The target is the energy transducer TonB from Rhodanobacteraceae, possibly a single domain of it: MSVAATPTPPAPPAAPVDIAPSQDISYNNRQPPRYPISAVRQHQQGTVYLLVLVSPDGSVQDVKVDQSSGYRDLDRAAIEAARKWKFNPGSQDGKPVGGWVKVPVQFKLSDLGF

The starting binder is an antibody Fv: VH: QVQLQESGPGLVKPSETLSLTCTVSGGSSSDSVKLYGWIRQPPGKGLEWIGSIFEDGITYYNPSLKSRVTISVDTSKNQFSLKMNSMTAADTAVYYCARYEADEFPLRGEPNAIYFGYWGQGTLVTVSS VL: QSALTQPPSVSGAPGQRVAISCTGSSANIGGGRYVHWYQQLPRTAPKLLIYGNYVRPSGVPDRFSGSQSGTSASLVITGLQPEDEADYFCQSYDDSLESEVFGTGTKVTVL

Predicted starting complex, target first:
């Protein structure tokens, strides 16, 4: 008499994981912000802090300035760059979720080779 | 049409100060970073950046030359100038002035860069007693 | 000890392809600094040929092309013409020297 194979035990439940959305640094470094010529001429430097709304698929849904650099042209250049960027979505219970990501964008004249 | 022209003495004695002026004509309002540079080339050799100046007077110098170089600008004459102290035979070179250009209206996918877009014809400076 | 090193010379017959390397380091090309290329005809000033690694300004023939990979850049001339006989210089910025830096220069000879 043969005996039927025993069923495989059920897999343990997956633990819930809350992971916030994040920047795809490797991708975004290939899409750097463009330094505005007006800002170069006026020696404007600084950091723009953006709030980027990321969709569950990692695409950029919206961009807001959280903290201005103090210069309109730098803030606009940061927004334009961020709209081209990619993000890793967050995760809730193993499912991708969107959310806001705070992203610093630094402008230094030495990065242009002065 | 932008043009640059160097002027100054072609012969300088050792230990004396070189003084050169670059006159800029034919500028375009659409293209102005307003940044200018001095570059030199010893005969038969490569190019060496000396320093750069914005129209508002802010300067950047090659650190190896900084102790003896002064670059200045006179916007009322559309000129910028180079002074280099303590000249030696090693400073014999063709001296170029140049204007930086930048990609102000880049095409899709083109980089944003700043480079030497316009050059003067150069002036030979010989350091000899 | 140049920050950017080029072969002293390259040669080719008319119609051939030549390539000029520009070897840098992590302080310049490898650190993400752009490479620009200049052509210097005999006894004349340098003239911009390529900027931003690969962009041709208006008036530069499409037989000239630039590229960058790792710590190096390359200028390629296809369909070599007699008027291409000149010196060619790469240029970048070096973070450790805090300077604009030019390559050692390459003489292109058309046979």
């Amino acid at each position: 008499m043969s005996v039927a194979a025993t069923p495989t035990p059920p897999a343990p439940p997956a633990a819930p994981v809350d992971i916030a959305p994040s920047q795809d640094i490797s991708y975004n470094n290939r899409q750097p912000p463009r330094y505005p010529i007006s800002a170069v001429r006026q020696h404007q430097q600084g950091t723009v802090y953006l709030l980027v709304l990321v969709s569950p698929d990692g695409s950029v849904q919206d961009v807001k300035v959280d903290q201005s650099s103090g210069y309109r042209d730098l803030d606009r250049a940061a927004i334009e760059a961020a709209r081209k960027w990619k993000f890793n979505p967050g995760s809730q219970d193993g499912k991708p979720v969107g959310g806001w990501v705070k992203v610093p964008v630094q402008f230094k004249l030495s990065d242009l080779g002065f | 049409q932008v043009q640059l022209q160097e002027s100054g003495p072609g012969l300088v004695k050792p230990s004396e100060t070189l003084s050169l002026t670059c006159t800029v004509s034919g500028g375009s309002s659409s293209d102005s970073v307003k940044l200018y540079g001095w570059i030199r080339q010893p005969p038969g050799k490569g190019l060496e950046w000396i320093g750069s100046i914005f129209e508002d007077g802010i300067t950047y110098y090659n650190p190896s030359l900084k102790s003896r170089v002064t670059i200045s600008v006179d916007t009322s004459k559309n000129q910028f100038s180079l002074k280099m102290n303590s000249m030696t035979a090693a400073d014999t070179a063709v001296y170029y002035c140049a204007r930086y250009e930048a990609d102000e209206f880049p095409l899709r996918g083109e980089p944003n860069a700043i480079y030497f877009g316009y050059w003067g014809q150069g002036t030979l400076v010989t350091v000899s007693s | 000890q140049s920050a950017l090193t080029q072969p002293p010379s390259v040669s080719g017959a008319p119609g051939q392809r030549v390539a000029i390397s520009c070897t840098g380091s992590s302080a310049n090309i490898g650190g993400g600094r752009y490479v620009h290329w200049y052509q210097q005809l005999p006894r004349t000033a340098p003239k911009l040929l390529i900027y931003g690694n690969y962009v041709r300004p208006s008036g530069v023939p499409d037989r000239f092309s630039g590229s960058q990979s790792g710590t190096s850049a390359s200028l390629v001339i296809t369909g070599l013409q007699p008027e291409d006989e000149a010196d060619y210089f790469c240029q970048s910025y070096d973070d450790s020297l805090e300077s604009e830096v030019f390559g050692t220069g390459t003489k292109v000879t058309v046979l």

The site spans a loop around R34, a helix bearing I37, V40 and R41, the nearby H43, and a tail ending in F114. Target residues have no prefix, while H: and L: mark the antibody's heavy and light chains, each numbered sequentially. All structures and outcomes here are computed, with the interface judged in a model and nothing measured. Each variant is compared with its parent, the best design so far.

H:P111 in CDR-H3 has no lasting target contact, and L:E100 in CDR-L3 grazes G113. Would H:P111->R/L:E100->N make binding worse or better?

Prediction: far better, and this becomes the parent. H:R111 forms a salt bridge with D111, while L:N100 brushes G113 and F114. The pose shifts, bringing H:F105 against I37. Adding positive charge and removing negative charge plausibly suits the acidic tail, though neither mutation is tested alone.

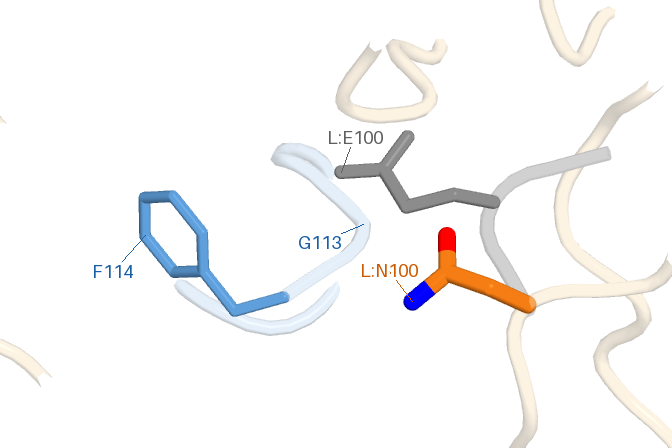
L:E100->N near G113 and F114, with the old side chain gray, the new one orange and target residues blue. Only one of the repeated predictions is pictured each time, with dashes for its possible hydrogen bonds; the description keeps to bonds found in a majority of the models.

In CDR-H3, H:Y100 skims F114 and H:L107 rests against P32 and R34. With H:Y100->R/H:L107->A, does the binder hold on any differently?

Prediction: yes, it loses hold, so the parent stays. H:R100 finds no stable partner, and H:A107 touches P33 instead of the leucine's two neighbours. An unpaired charge or lost nonpolar surface could be responsible.

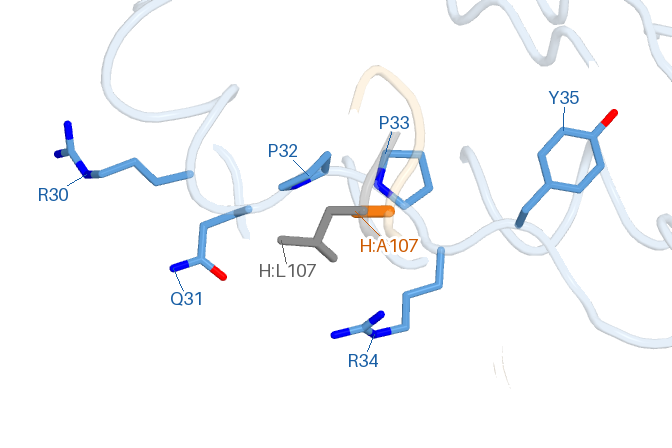
H:L107->A beside the target stretch from R30 to Y35.

Next to H:L107, which still meets P32 and R34, H:P106 only brushes R34 and Y35. How does H:P106->Y/H:L107->A change binding?

Prediction: it boosts binding, giving a new parent. H:Y106 takes over P32 and R34, while H:A107 nestles against P33 and F107 and hydrogen-bonds to P33, backbone to backbone. H:F105 pairs similarly with Y35, and H:R108 bonds to N29. The ring probably replaces the leucine's surface while alanine lets the backbones approach.

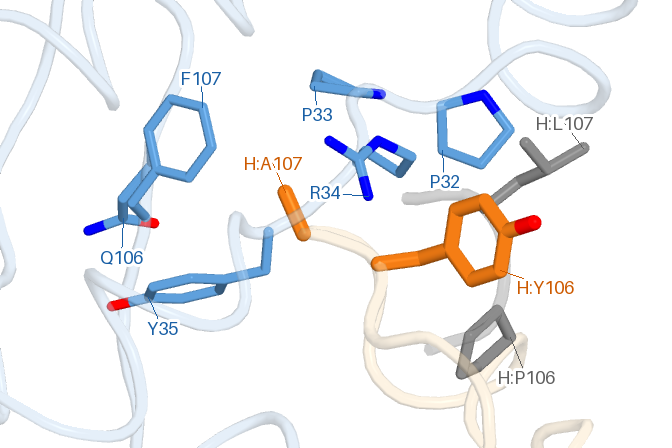
H:P106->Y/H:L107->A near P32, P33, R34 and F107, with the old binder laid onto the new pose.

H:Y100 now has no persistent contact, whereas H:F105 lies among I37, V40, L112 and F114. What does H:Y100->H/H:F105->Y do to the bound state?

Prediction: it is destabilised, and the parent stands. H:H100 gains nothing. H:Y105 keeps I37, F114 and the backbone bond to Y35 but loses V40 and L112. A hydroxyl may fit poorly in this greasy patch, although the histidine could contribute.

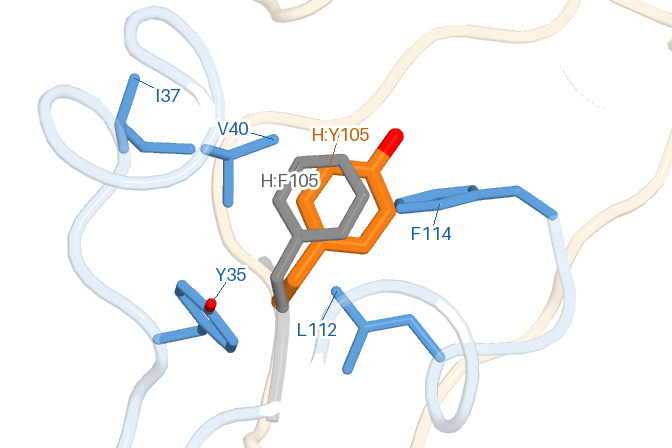
H:F105->Y among Y35, I37, V40, L112 and F114.

In this parent, H:R111 bonds to the R30 backbone and leans on P32, while L:R33 in CDR-L1 bonds to the D111 backbone. Is H:R111->N/L:R33->I a stronger or weaker candidate?

Prediction: much weaker, and it is dropped. H:N111 scarcely reaches P32, and L:I33 loses touch with the target. Both hydrogen bonds vanish, probably because asparagine is too short and isoleucine's side chain cannot donate one.

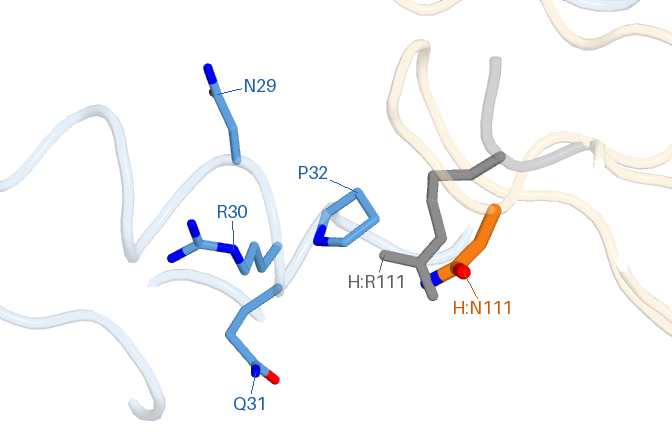
H:R111->N beside N29, R30, Q31 and P32.

Now consider L:R33 alone, with its bond to the D111 backbone. Does L:R33->M reduce binding?

Prediction: yes, greatly, so arginine stays. Methionine makes no lasting contact, and H:R111 also slips off P32. A long, flexible side chain seems insufficient without arginine's charged, hydrogen-bonding tip.

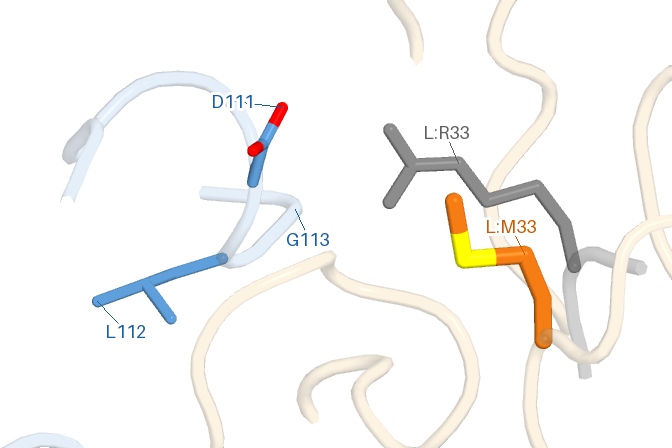
L:R33->M near D111, L112 and G113.

In CDR-H2, H:D56 hydrogen-bonds to H43 and H:I58 sits against it. Would H:D56->P/H:I58->P leave binding worse or better?

Prediction: worse, and the parent is kept. H:P58 still touches H43, but H:P56 offers no replacement for the hydrogen bond. Two prolines may also strain the loop.

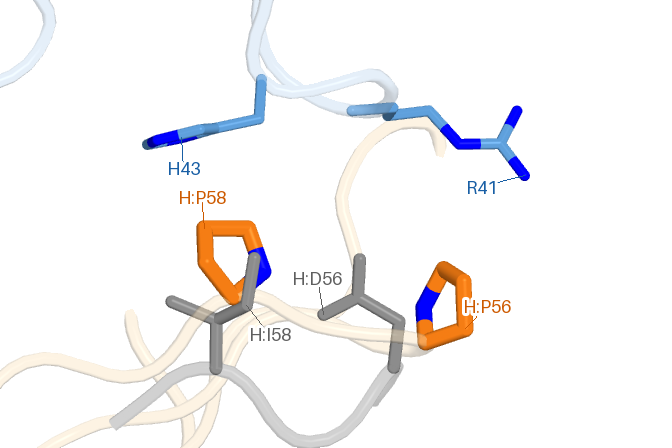
H:D56->P/H:I58->P near R41 and H43.

Back in CDR-H3, H:Y100 remains unengaged and H:I114 presses against F114. With H:Y100->F/H:I114->R, does the grip change?

Prediction: yes, it weakens sharply, and the variant is discarded. H:F100 reaches F114, and H:R114 bonds to the backbones of L112 and G113. However, L:R33 loses its bond to D111 and L:Y93 leaves G113. The new bonds apparently fail to repay the lost isoleucine and light-chain contacts.

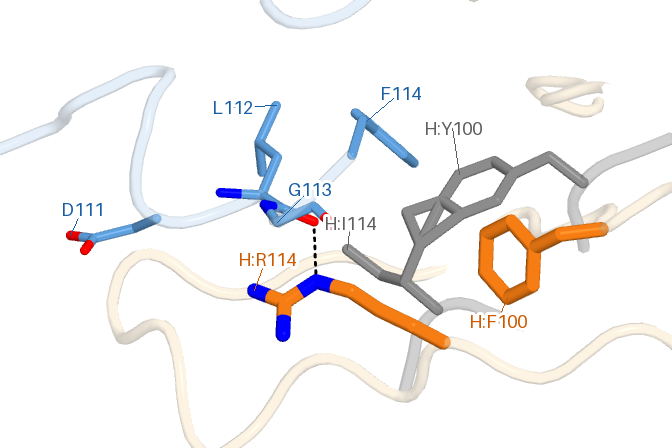
H:Y100->F/H:I114->R beside the tail from D111 to F114.

H:L35 in CDR-H1 touches F114, and H:I58 touches H43. What effect does H:L35->E/H:I58->L have on binding?

Prediction: it erodes binding severely, so the parent remains. The model cannot place this binder reliably, leaving no contacts to interpret. On chemical grounds, a carboxylate beside the F114 ring is more suspect than the conservative leucine.

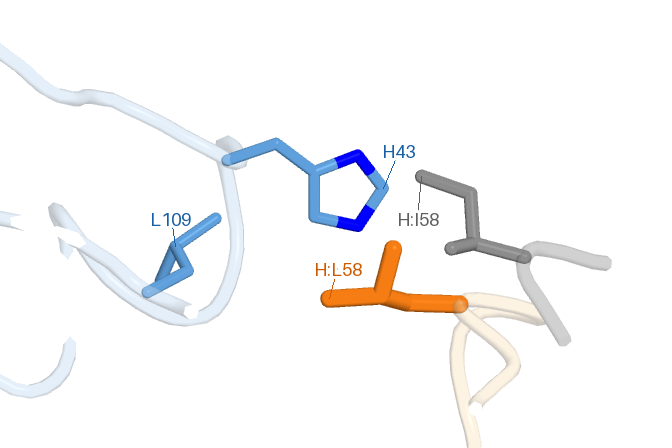
H:I58->L with H43 and L109.

H:Y100 still lacks a firm contact. How does H:Y100->R alone affect the bound state?

Prediction: it is stabilised, and this becomes the parent. H:R100 lies against F114 and bonds to the backbones of G113 and F114, while L:N100 also gains a bond to the F114 backbone. Arginine's reach and donors appear to suit the tail. The same mutation found no partner in an earlier variant, so its value probably depends on the surrounding loop, since remodelled.

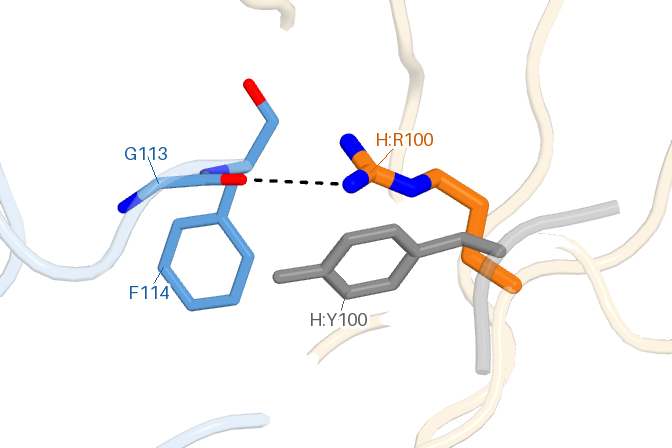
H:Y100->R beside G113 and F114.

H:S30 in CDR-H1 makes a backbone hydrogen bond with R41, and H:S52 in CDR-H2 grazes F114. Would H:S30->W/H:S52->E be a stronger or weaker candidate?

Prediction: far weaker, and it is set aside. H:W30 loses R41, and H:E52 still only grazes F114. H:F54 and H:D56 let go of H43, and H:R100 loses its bond to F114. Either bulk or charge could be unsettling the interface.

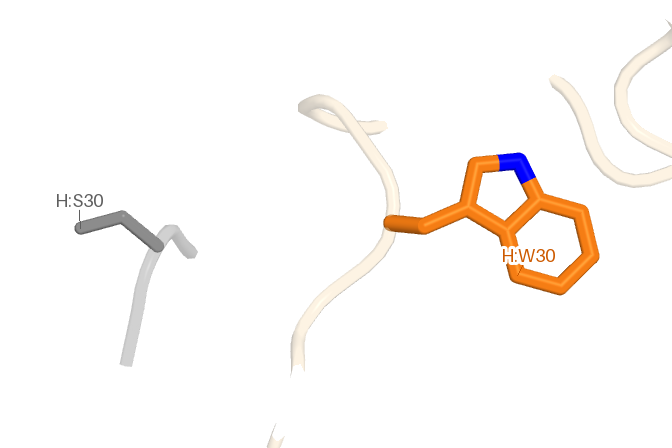
H:S30->W with the old binder laid onto the new pose and no target residue close enough to draw.

In CDR-H3, H:G109 lightly meets D111 and L112, and H:N112 rests on L112. Does H:G109->F/H:N112->Y reduce binding?

Prediction: yes, greatly, and the parent is unchanged. H:F109 hardly reaches D111, H:Y112 merely retains L112, and H:R100 loses its bond to G113. The rings add no partners and may distort a loop that relies on glycine's flexibility.

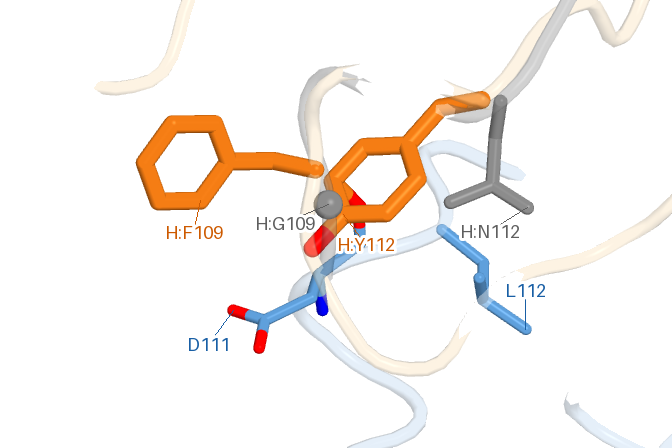
H:G109->F/H:N112->Y near D111 and L112.

H:S30 bonds to R41, while H:A107 fits against P33 and F107 and pairs with the P33 backbone. Would H:S30->W/H:A107->S make binding worse or better?

Prediction: far worse, so neither is kept. No trustworthy pose emerges to explain why. Tryptophan at H:30 has now appeared in two poor variants, but serine may also be unwelcome between nonpolar rings.

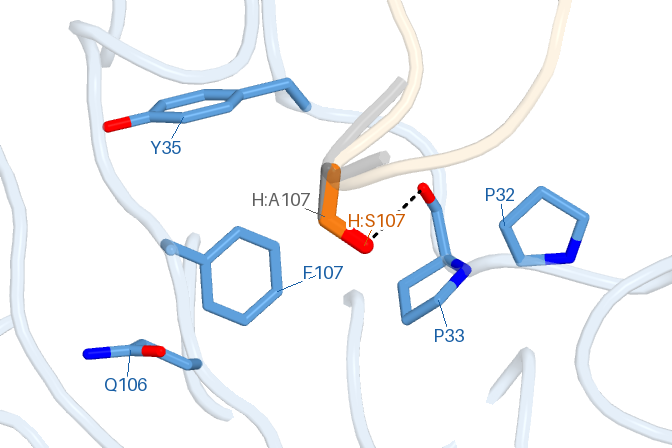
H:A107->S among P32, P33, Y35, Q106 and F107.

H:R108 bonds to N29 and lies along N29 and P32, while H:G109 skirts D111 and L112. With H:R108->H/H:G109->L, does the binder hold on differently?

Prediction: yes, it loses hold, and the parent stays. H:H108 keeps only P32, and H:L109 meets D111. H:R100 loses its bond to G113, as it did when glycine was last replaced, and H:K34 approaches the like-charged R41. These changes probably outweigh a new bond from H:S52 to F114.

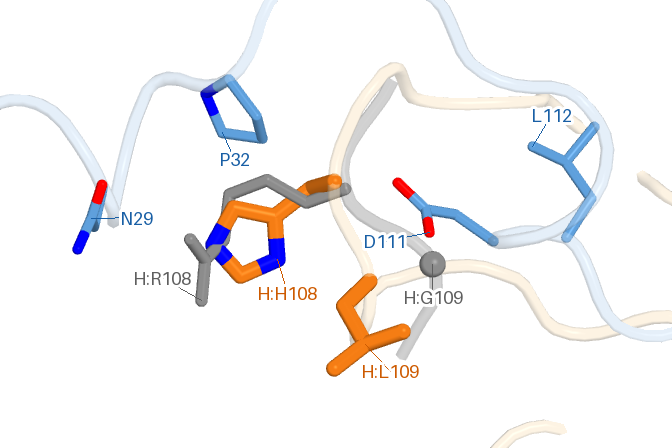
H:R108->H/H:G109->L near N29, P32, D111 and L112.

H:S30 has its backbone bond with R41, and H:Y106 covers P32 and R34. What does H:S30->Q/H:Y106->F do to binding?

Prediction: it leaves binding about as is, and the parent is retained. H:Q30 preserves the bond, and H:F106 keeps both neighbours. This suggests that the ring at H:106 matters more than its hydroxyl.

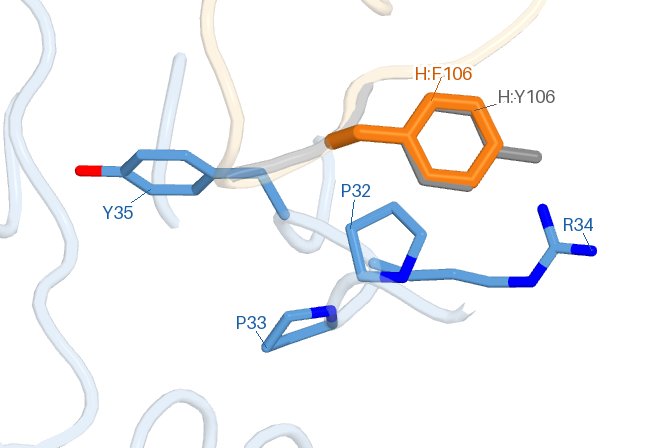
H:Y106->F beside P32, P33, R34 and Y35.

The best design overall carries H:Y100->R/H:P106->Y/H:L107->A/H:P111->R/L:E100->N. It has a confidently modelled interface and is predicted to bind far better than the start.

Its sequence is: VH: QVQLQESGPGLVKPSETLSLTCTVSGGSSSDSVKLYGWIRQPPGKGLEWIGSIFEDGITYYNPSLKSRVTISVDTSKNQFSLKMNSMTAADTAVYYCARREADEFYARGERNAIYFGYWGQGTLVTVSS VL: QSALTQPPSVSGAPGQRVAISCTGSSANIGGGRYVHWYQQLPRTAPKLLIYGNYVRPSGVPDRFSGSQSGTSASLVITGLQPEDEADYFCQSYDDSLESNVFGTGTKVTVL

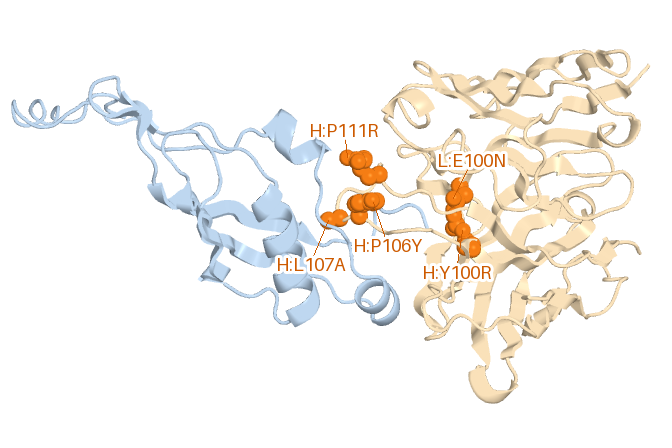
The whole final complex, with the target pale blue, the binder pale orange and side chains that differ from the start as orange spheres.

What does this target want? At its tail, the predictions favor backbone hydrogen bonds from arginines at L:33 and H:100, the two positions tested singly, supported by L:N100. They also favor nonpolar company for the F114 ring, supplied by H:L35, H:F54, H:Y60, H:F105 and H:I114.

Along N29 to Y35, they favor a close-fitting CDR-H3, with phenylalanine at H:105 and alanine at H:107 pairing with the target backbone, an aromatic ring at H:106, and arginines at H:108 and H:111 reaching N29. H43 seems best served by a hydrogen-bonding H:D56 beside a nonpolar H:I58.

The clearest thing to avoid is a nonpolar replacement for L:R33. With less certainty, because the mutations came in pairs, the predictions discourage charge at H:35, H:52 or H:114, a hydroxyl at H:105 or H:107, tryptophan at H:30, bulk at H:109 or H:112, and prolines in CDR-H2.